Biochemist: The target is the acetolactate synthase small subunit from Gammaproteobacteria: MRRILSVLLENESGALSRVIGLFSQRGYNIESLTVAPTDDPTLSRMTIQTVGDEKVLEQIEKQLHKLVDVLRVSELGQGAHVRGKSCW

The starting nanobody, numbered sequentially along its chain, is: QVQLVESGGGLVQAGGSLRLSCAASGSIGSILLMGWYRQAPGKQRELVATIDSEGRTNYADSVKGRFTISRDNAKNTVYLQMNSLKPEDTAVYYCRHEILRGGIVNMYWGQGTQVTVSS

Predicted starting complex, target first:
């Protein structure tokens, strides 16, 4: 099942690498990953499309919150695929 | 677009060493993660080692203390030094890079290099 996570993180080059490393170390799926600026130039929003069941997604969210640069994790369109629509 | 070329595989006796190399070409973006995976016949591909943009490393438990991952940023090349090799290390080893370009993280794989460890 495809899941979409929105991750708010501090805008630092190492932060992206740490998130990517977490997924690789744990074997989490990444179908796509995009990064966009926010209104706050110190913060970036990462959008991660992944495949997994509810237990896998809970593990991903838990591990992401352990990273010092990650401020917030939320799932977009829980239980449904949202195409072309994100924080609209 | 990015091409990954592995080299350094081969046949070696147990207890021996090999050094794998993976050179990336064509990349314009930021390399966020470089890594090595392996796949033995009939098994799933598994992570061996990764190194991130800050030089932080991670290793599978089965290779800790025997394998060392390193990078040469000037050449966009990642290395895997494999020491104290065991027959269970026999597999096709794949290089993987995760690269940020234009706000998108892309995942690239090499074609793989065979490592065979004889007992």
């Amino acid at each position: 099942m495809r899941r979409i996570l929105s991750v708010l993180l501090e805008n630092e080059s190492g932060a992206l690498s740490r998130v990517i490393g977490l997924f690789s170390q744990r074997g989490y799926n990444i179908e796509s990953l995009t990064v966009a600026p926010t209104d706050d130039p110190t913060l970036s929003r990462m959008t991660i499309q992944t495949v997994g069941d509810e237990k896998v997604l809970e593990q991903i969210e838990k591990q992401l919150h352990k990273l010092v640069d990650v401020l917030r994790v939320s799932e977009l369109g829980q239980g449904a695929h949202v195409r072309g629509k994100s924080c609209w | 677009q990015v091409q990954l070329v592995e080299s350094g595989g081969g046949l070696v006796q147990a207890g021996g060493s090999l050094r794998l190399s993976c050179a990336a070409s064509g990349s314009i973006g930021s390399i966020l993660l470089m890594g090595w995976y392996r796949q033995a016949p009939g098994k799933q591909r598994e992570l061996v080692a990764t190194i991130d943009s800050e030089g932080r490393t991670n290793y599978a438990d089965s290779v800790k203390g025997r394998f060392t991952i390193s990078r040469d940023n000037a050449k966009n090349t990642v290395y895997l030094q494999m020491n104290s090799l065991k027959p269970e290390d026999t597999a096709v080893y794949y290089c993987r890079h995760e690269i940020l370009r234009g706000g998108i993280v892309n995942m690239y794989w090499g074609q793989g290099t065979q490592v065979t460890v004889s007992s």

Structural biologist: All structures and effects on binding here are a prediction model's informed guesses, not measurements.

Biochemist: The first candidate changes the binder's L to F at position 33 in CDR1 and R to S at position 56 in CDR2. How does it fare?

Structural biologist: It ranks lower than our reference, the starting design. Binder L33 lies against target I20 and G21, and binder R56 against the similarly charged target R18. The candidate has no reliable pose, and neither mutation can be singled out.

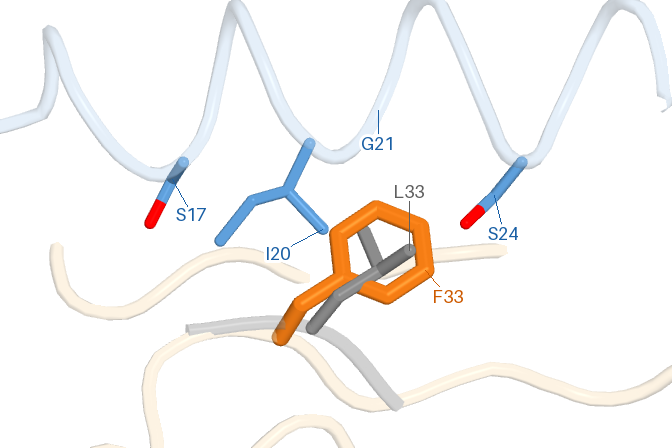
L33F near target S17, I20, G21 and S24, with the old side chain gray, the new one orange and target residues blue. These views use one predicted model apiece and draw its polar contacts as dashes; the discussion ignores those that don't recur across predictions.

Biochemist: What about L to I at position 100, in CDR3?

Structural biologist: That scores below the reference. The leucine only grazes target L16, and isoleucine yields no trustworthy pose, so contacts leave the drop unexplained.

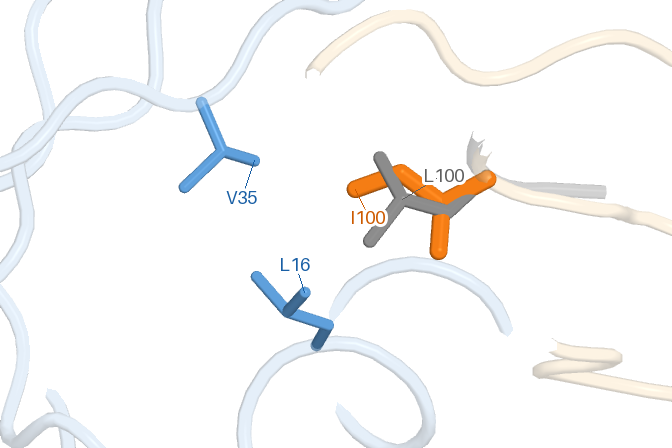
L100I near target L16 and V35.

Biochemist: And L to S at position 33, with E to R at position 98 in CDR3?

Structural biologist: The pair comes out far behind in the prediction. Both original residues rest on target I20, and binder E98 hydrogen-bonds to target S24. Shrinking one and reversing the other's charge may disrupt that patch, but the new pose is uncertain.

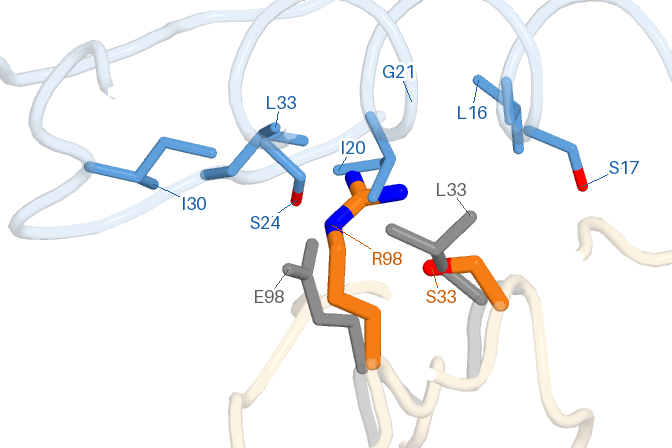
L33S and E98R overlaid on the reference pose, near target I20, G21 and S24.

Biochemist: How does L to D at position 100 do?

Structural biologist: It ranks far lower, again without a dependable pose. A carboxylate may be unwelcome beside hydrophobic target L16, though the isoleucine result suggests that leucine's shape matters too.

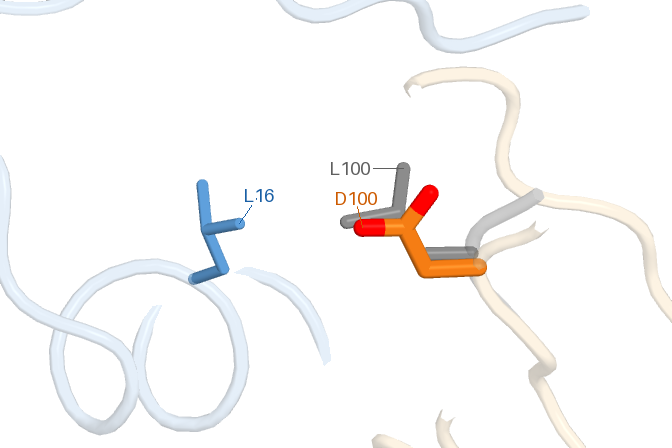
L100D overlaid on the reference pose, near target L16.

Biochemist: What does T to Q at position 50, in CDR2, do?

Structural biologist: It is expected to enhance affinity and becomes the reference. Threonine hardly reaches target S24, whereas the longer glutamine hydrogen-bonds to it and to the backbone of target G21. That reach plausibly explains the gain. Binder Y37 also bonds to S24, while binder E98 stops doing so.

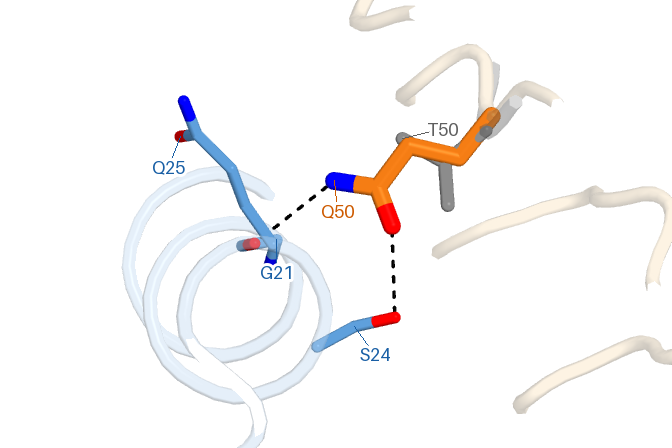
T50Q near target G21, S24 and Q25.

Biochemist: Next is D to L at position 52, also in CDR2.

Structural biologist: It ranks higher, so we keep it. Aspartate only brushes target S17 and R18, while leucine packs against both. Arginine has a hydrocarbon stem, and covering it seems more useful here than offering a nearby negative charge. Binder Y37 loses its bond to target S24.

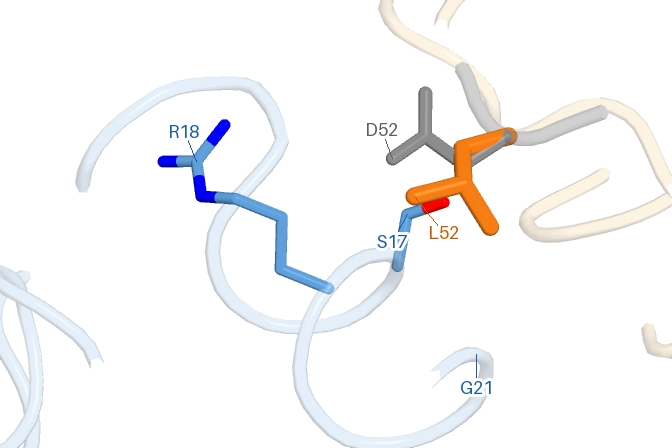
D52L near target S17, R18 and G21.

Biochemist: And E to Y at position 98?

Structural biologist: Tyrosine comes out ahead in the prediction and joins the reference. Both residues contact target I20, but glutamate no longer bonds to target S24 in this background. An aromatic ring probably suits the nonpolar I20 better than a charge does.

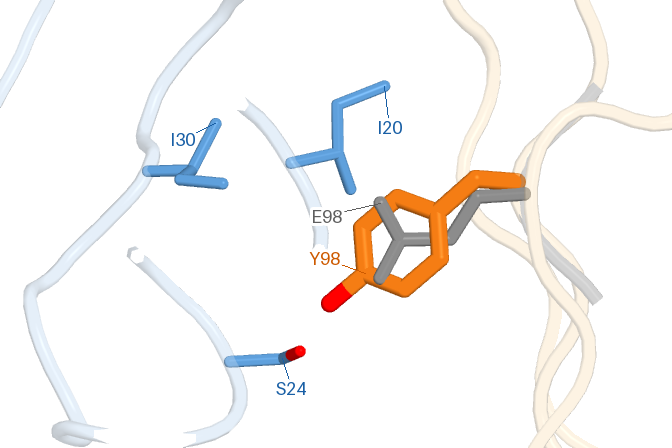
E98Y near target I20, S24 and I30.

Biochemist: What about N to Q at position 58, in CDR2?

Structural biologist: It ranks about the same, so the reference stands. Packing against target Q25 becomes a hydrogen bond, which may merely replace one with water.

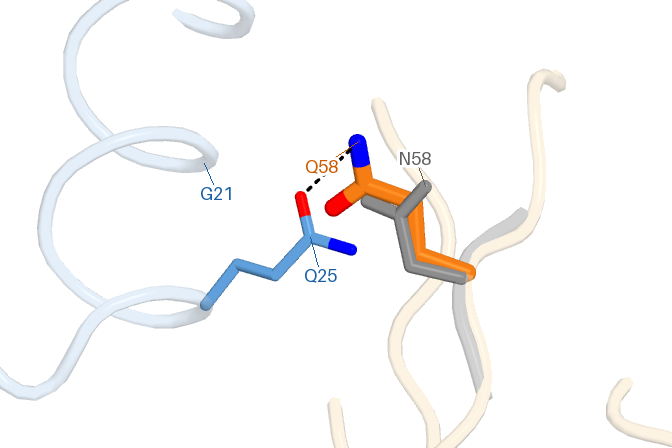
N58Q near target G21 and Q25.

Biochemist: How about L to I at position 32, in CDR1?

Structural biologist: The prediction is essentially level, and leucine stays. Both touch target L16 and I20 and make a backbone hydrogen bond to target S17. Isoleucine adds packing on S17, but binder E54 loses packing on target R18.

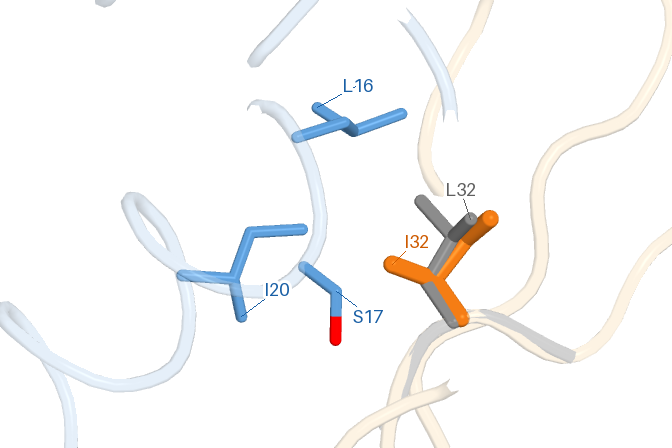
L32I near target L16, S17 and I20.

Biochemist: And V to F at position 105, in CDR3?

Structural biologist: That is expected to reduce affinity sharply. Like valine, phenylalanine touches I20 and L33 of the target and pairs its backbone with that L33 strand. The contacts don't explain the loss, though the ring may be too bulky.

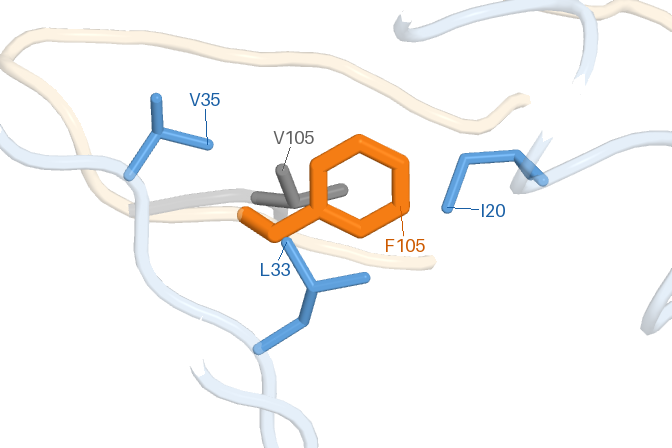
V105F near target I20, L33 and V35.

Biochemist: What happens with Y to I at position 98?

Structural biologist: It scores below the reference. Isoleucine still meets target I20, and binder Y37 and S53 even gain hydrogen bonds. Hydrophobicity alone seems insufficient, and tyrosine's broad ring may fit better.

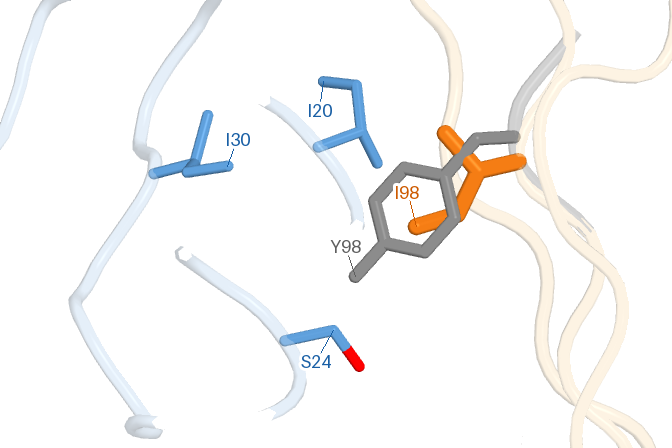
Y98I near target I20, S24 and I30.

Biochemist: And L to I at position 33?

Structural biologist: It ranks alongside the reference and isn't adopted. It keeps target I20 and adds target S17, but binder L32 and S53 lose their backbone bonds to S17 while S53 gains a side-chain bond. These shifts may cancel.

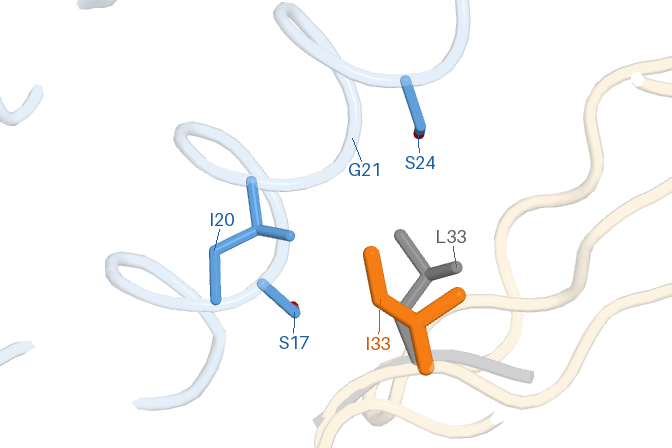
L33I near target S17, I20, G21 and S24.

Biochemist: Now take S to A at position 53, in CDR2, with N to V at position 58.

Structural biologist: Together they rank lower. Alanine retains the backbone bond to target S17, and valine still touches target Q25. Removing polar groups beside polar partners could be costly, but the contacts show no clear cause, and either mutation might be responsible.

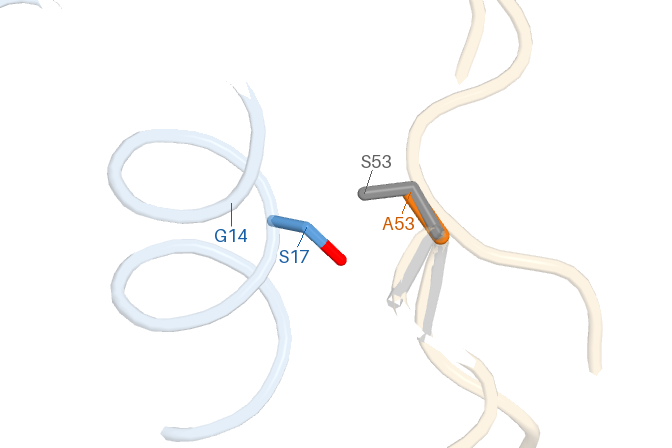
S53A near target G14 and S17.

Biochemist: What about L to F at position 32?

Structural biologist: It falls far behind in the prediction, despite keeping leucine's contacts and adding packing on target S17. Since isoleucine is tolerated, I suspect this site accepts a medium aliphatic side chain but is strained by a ring.

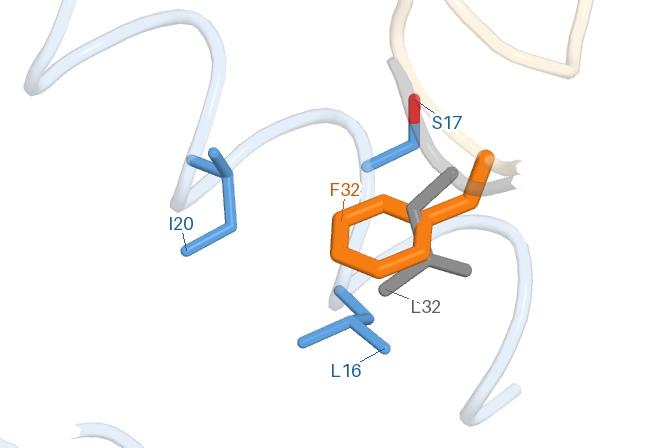
L32F near target L16, S17 and I20.

Biochemist: How does S to K at position 53 compare?

Structural biologist: It scores about even, leaving the reference unchanged. Lysine keeps the backbone bond to target S17 and reaches target S13, apparently to little benefit.

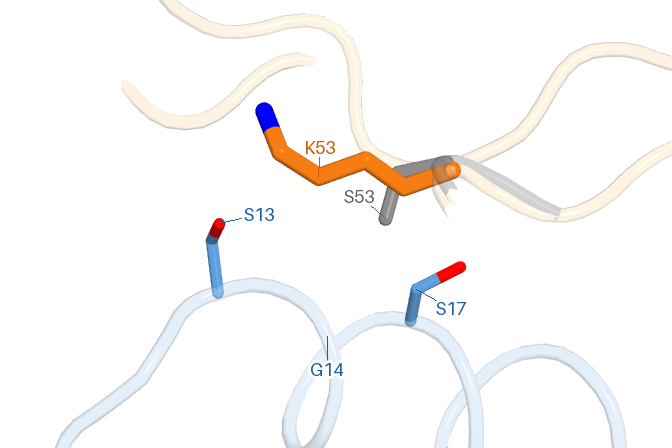
S53K near target S13, G14 and S17.

Biochemist: And S to N at position 53, with N to D at position 58?

Structural biologist: This candidate ranks higher and becomes the reference. Binder N53 retains the backbone bond to target S17 and adds hydrogen bonds to the side chains of target S13 and S17 and the S13 backbone. Binder D58 packs against target Q25 as before. An amide can donate and accept bonds, which suits those serines, but neither mutation is tested alone.

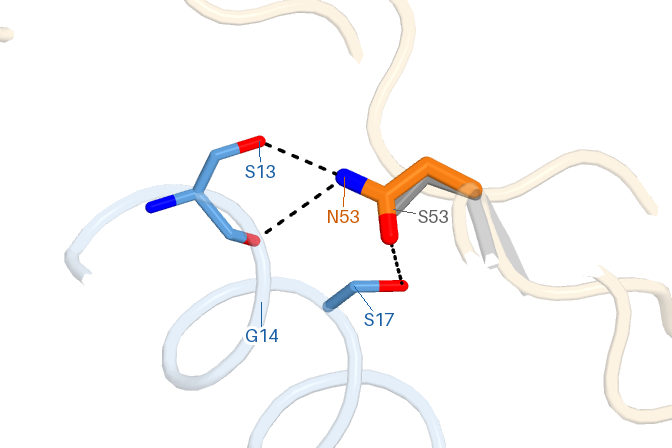
S53N near target S13, G14 and S17.

Biochemist: What about E to R at position 54, in CDR2, with D to R at position 58?

Structural biologist: They score far below the reference. Position 54 trades its salt bridge with target R18 for one with target E12, leaving a positive charge beside R18. Binder R58 hydrogen-bonds to target Q25, while binder L47 loses contact there. Repulsion from R18 is plausible, though the mutations' effects can't be separated.

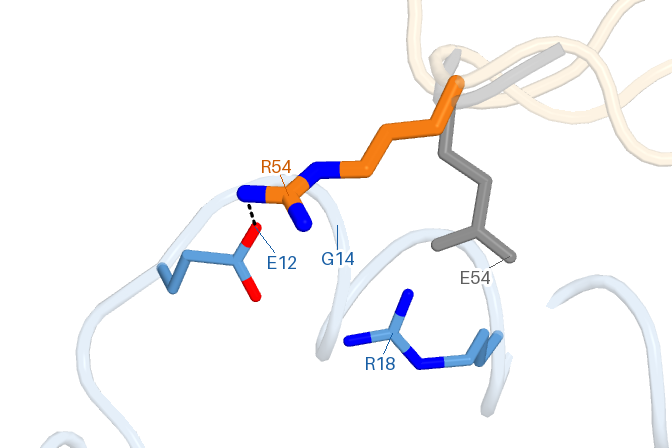
E54R near target E12, G14 and R18.

Biochemist: Which design is best overall?

Structural biologist: The one with T to Q at position 50, D to L at 52, S to N at 53, N to D at 58 and E to Y at 98. It ranks far above the start, with a confidently predicted interface: QVQLVESGGGLVQAGGSLRLSCAASGSIGSILLMGWYRQAPGKQRELVAQILNEGRTDYADSVKGRFTISRDNAKNTVYLQMNSLKPEDTAVYYCRHYILRGGIVNMYWGQGTQVTVSS

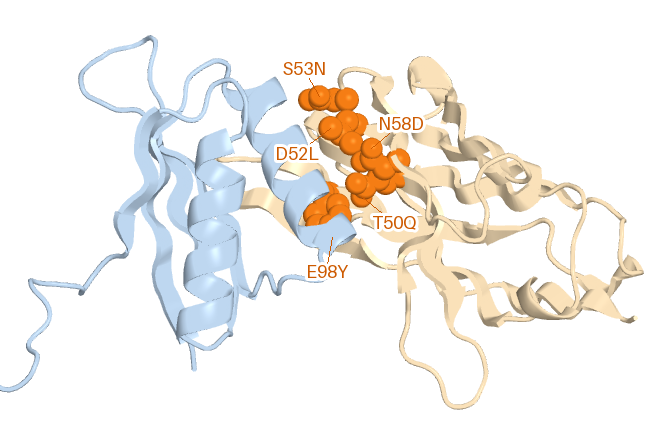
The final complex, with the target pale blue, the binder pale orange and side chains that differ from the start as orange spheres.

Biochemist: So what does this target want from a binder?

Structural biologist: The predictions favor well-fitted nonpolar cover around target L16 and I20: leucine or isoleucine at binder positions 32 and 33, tyrosine at 98 and leucine at 100. Binder G103 and V105 pair their backbones with the target strand at V35 and L33, and binder M107 rests on target I30.

In CDR2, they favor glutamine at 50 to reach target G21 and S24, and leucine at 52 against target S17 and R18. The best design also has N53 bonding to target S13 and S17, E54 pairing with target R18, and D58 beside target Q25, although their individual contributions are unresolved.

They argue against phenylalanine at binder 32 or 105, isoleucine at 98 or 100, aspartate at 100, and arginines at 54 and 58 together. Extra contacts alone don't ensure a better prediction, so shape and charge need to suit each site.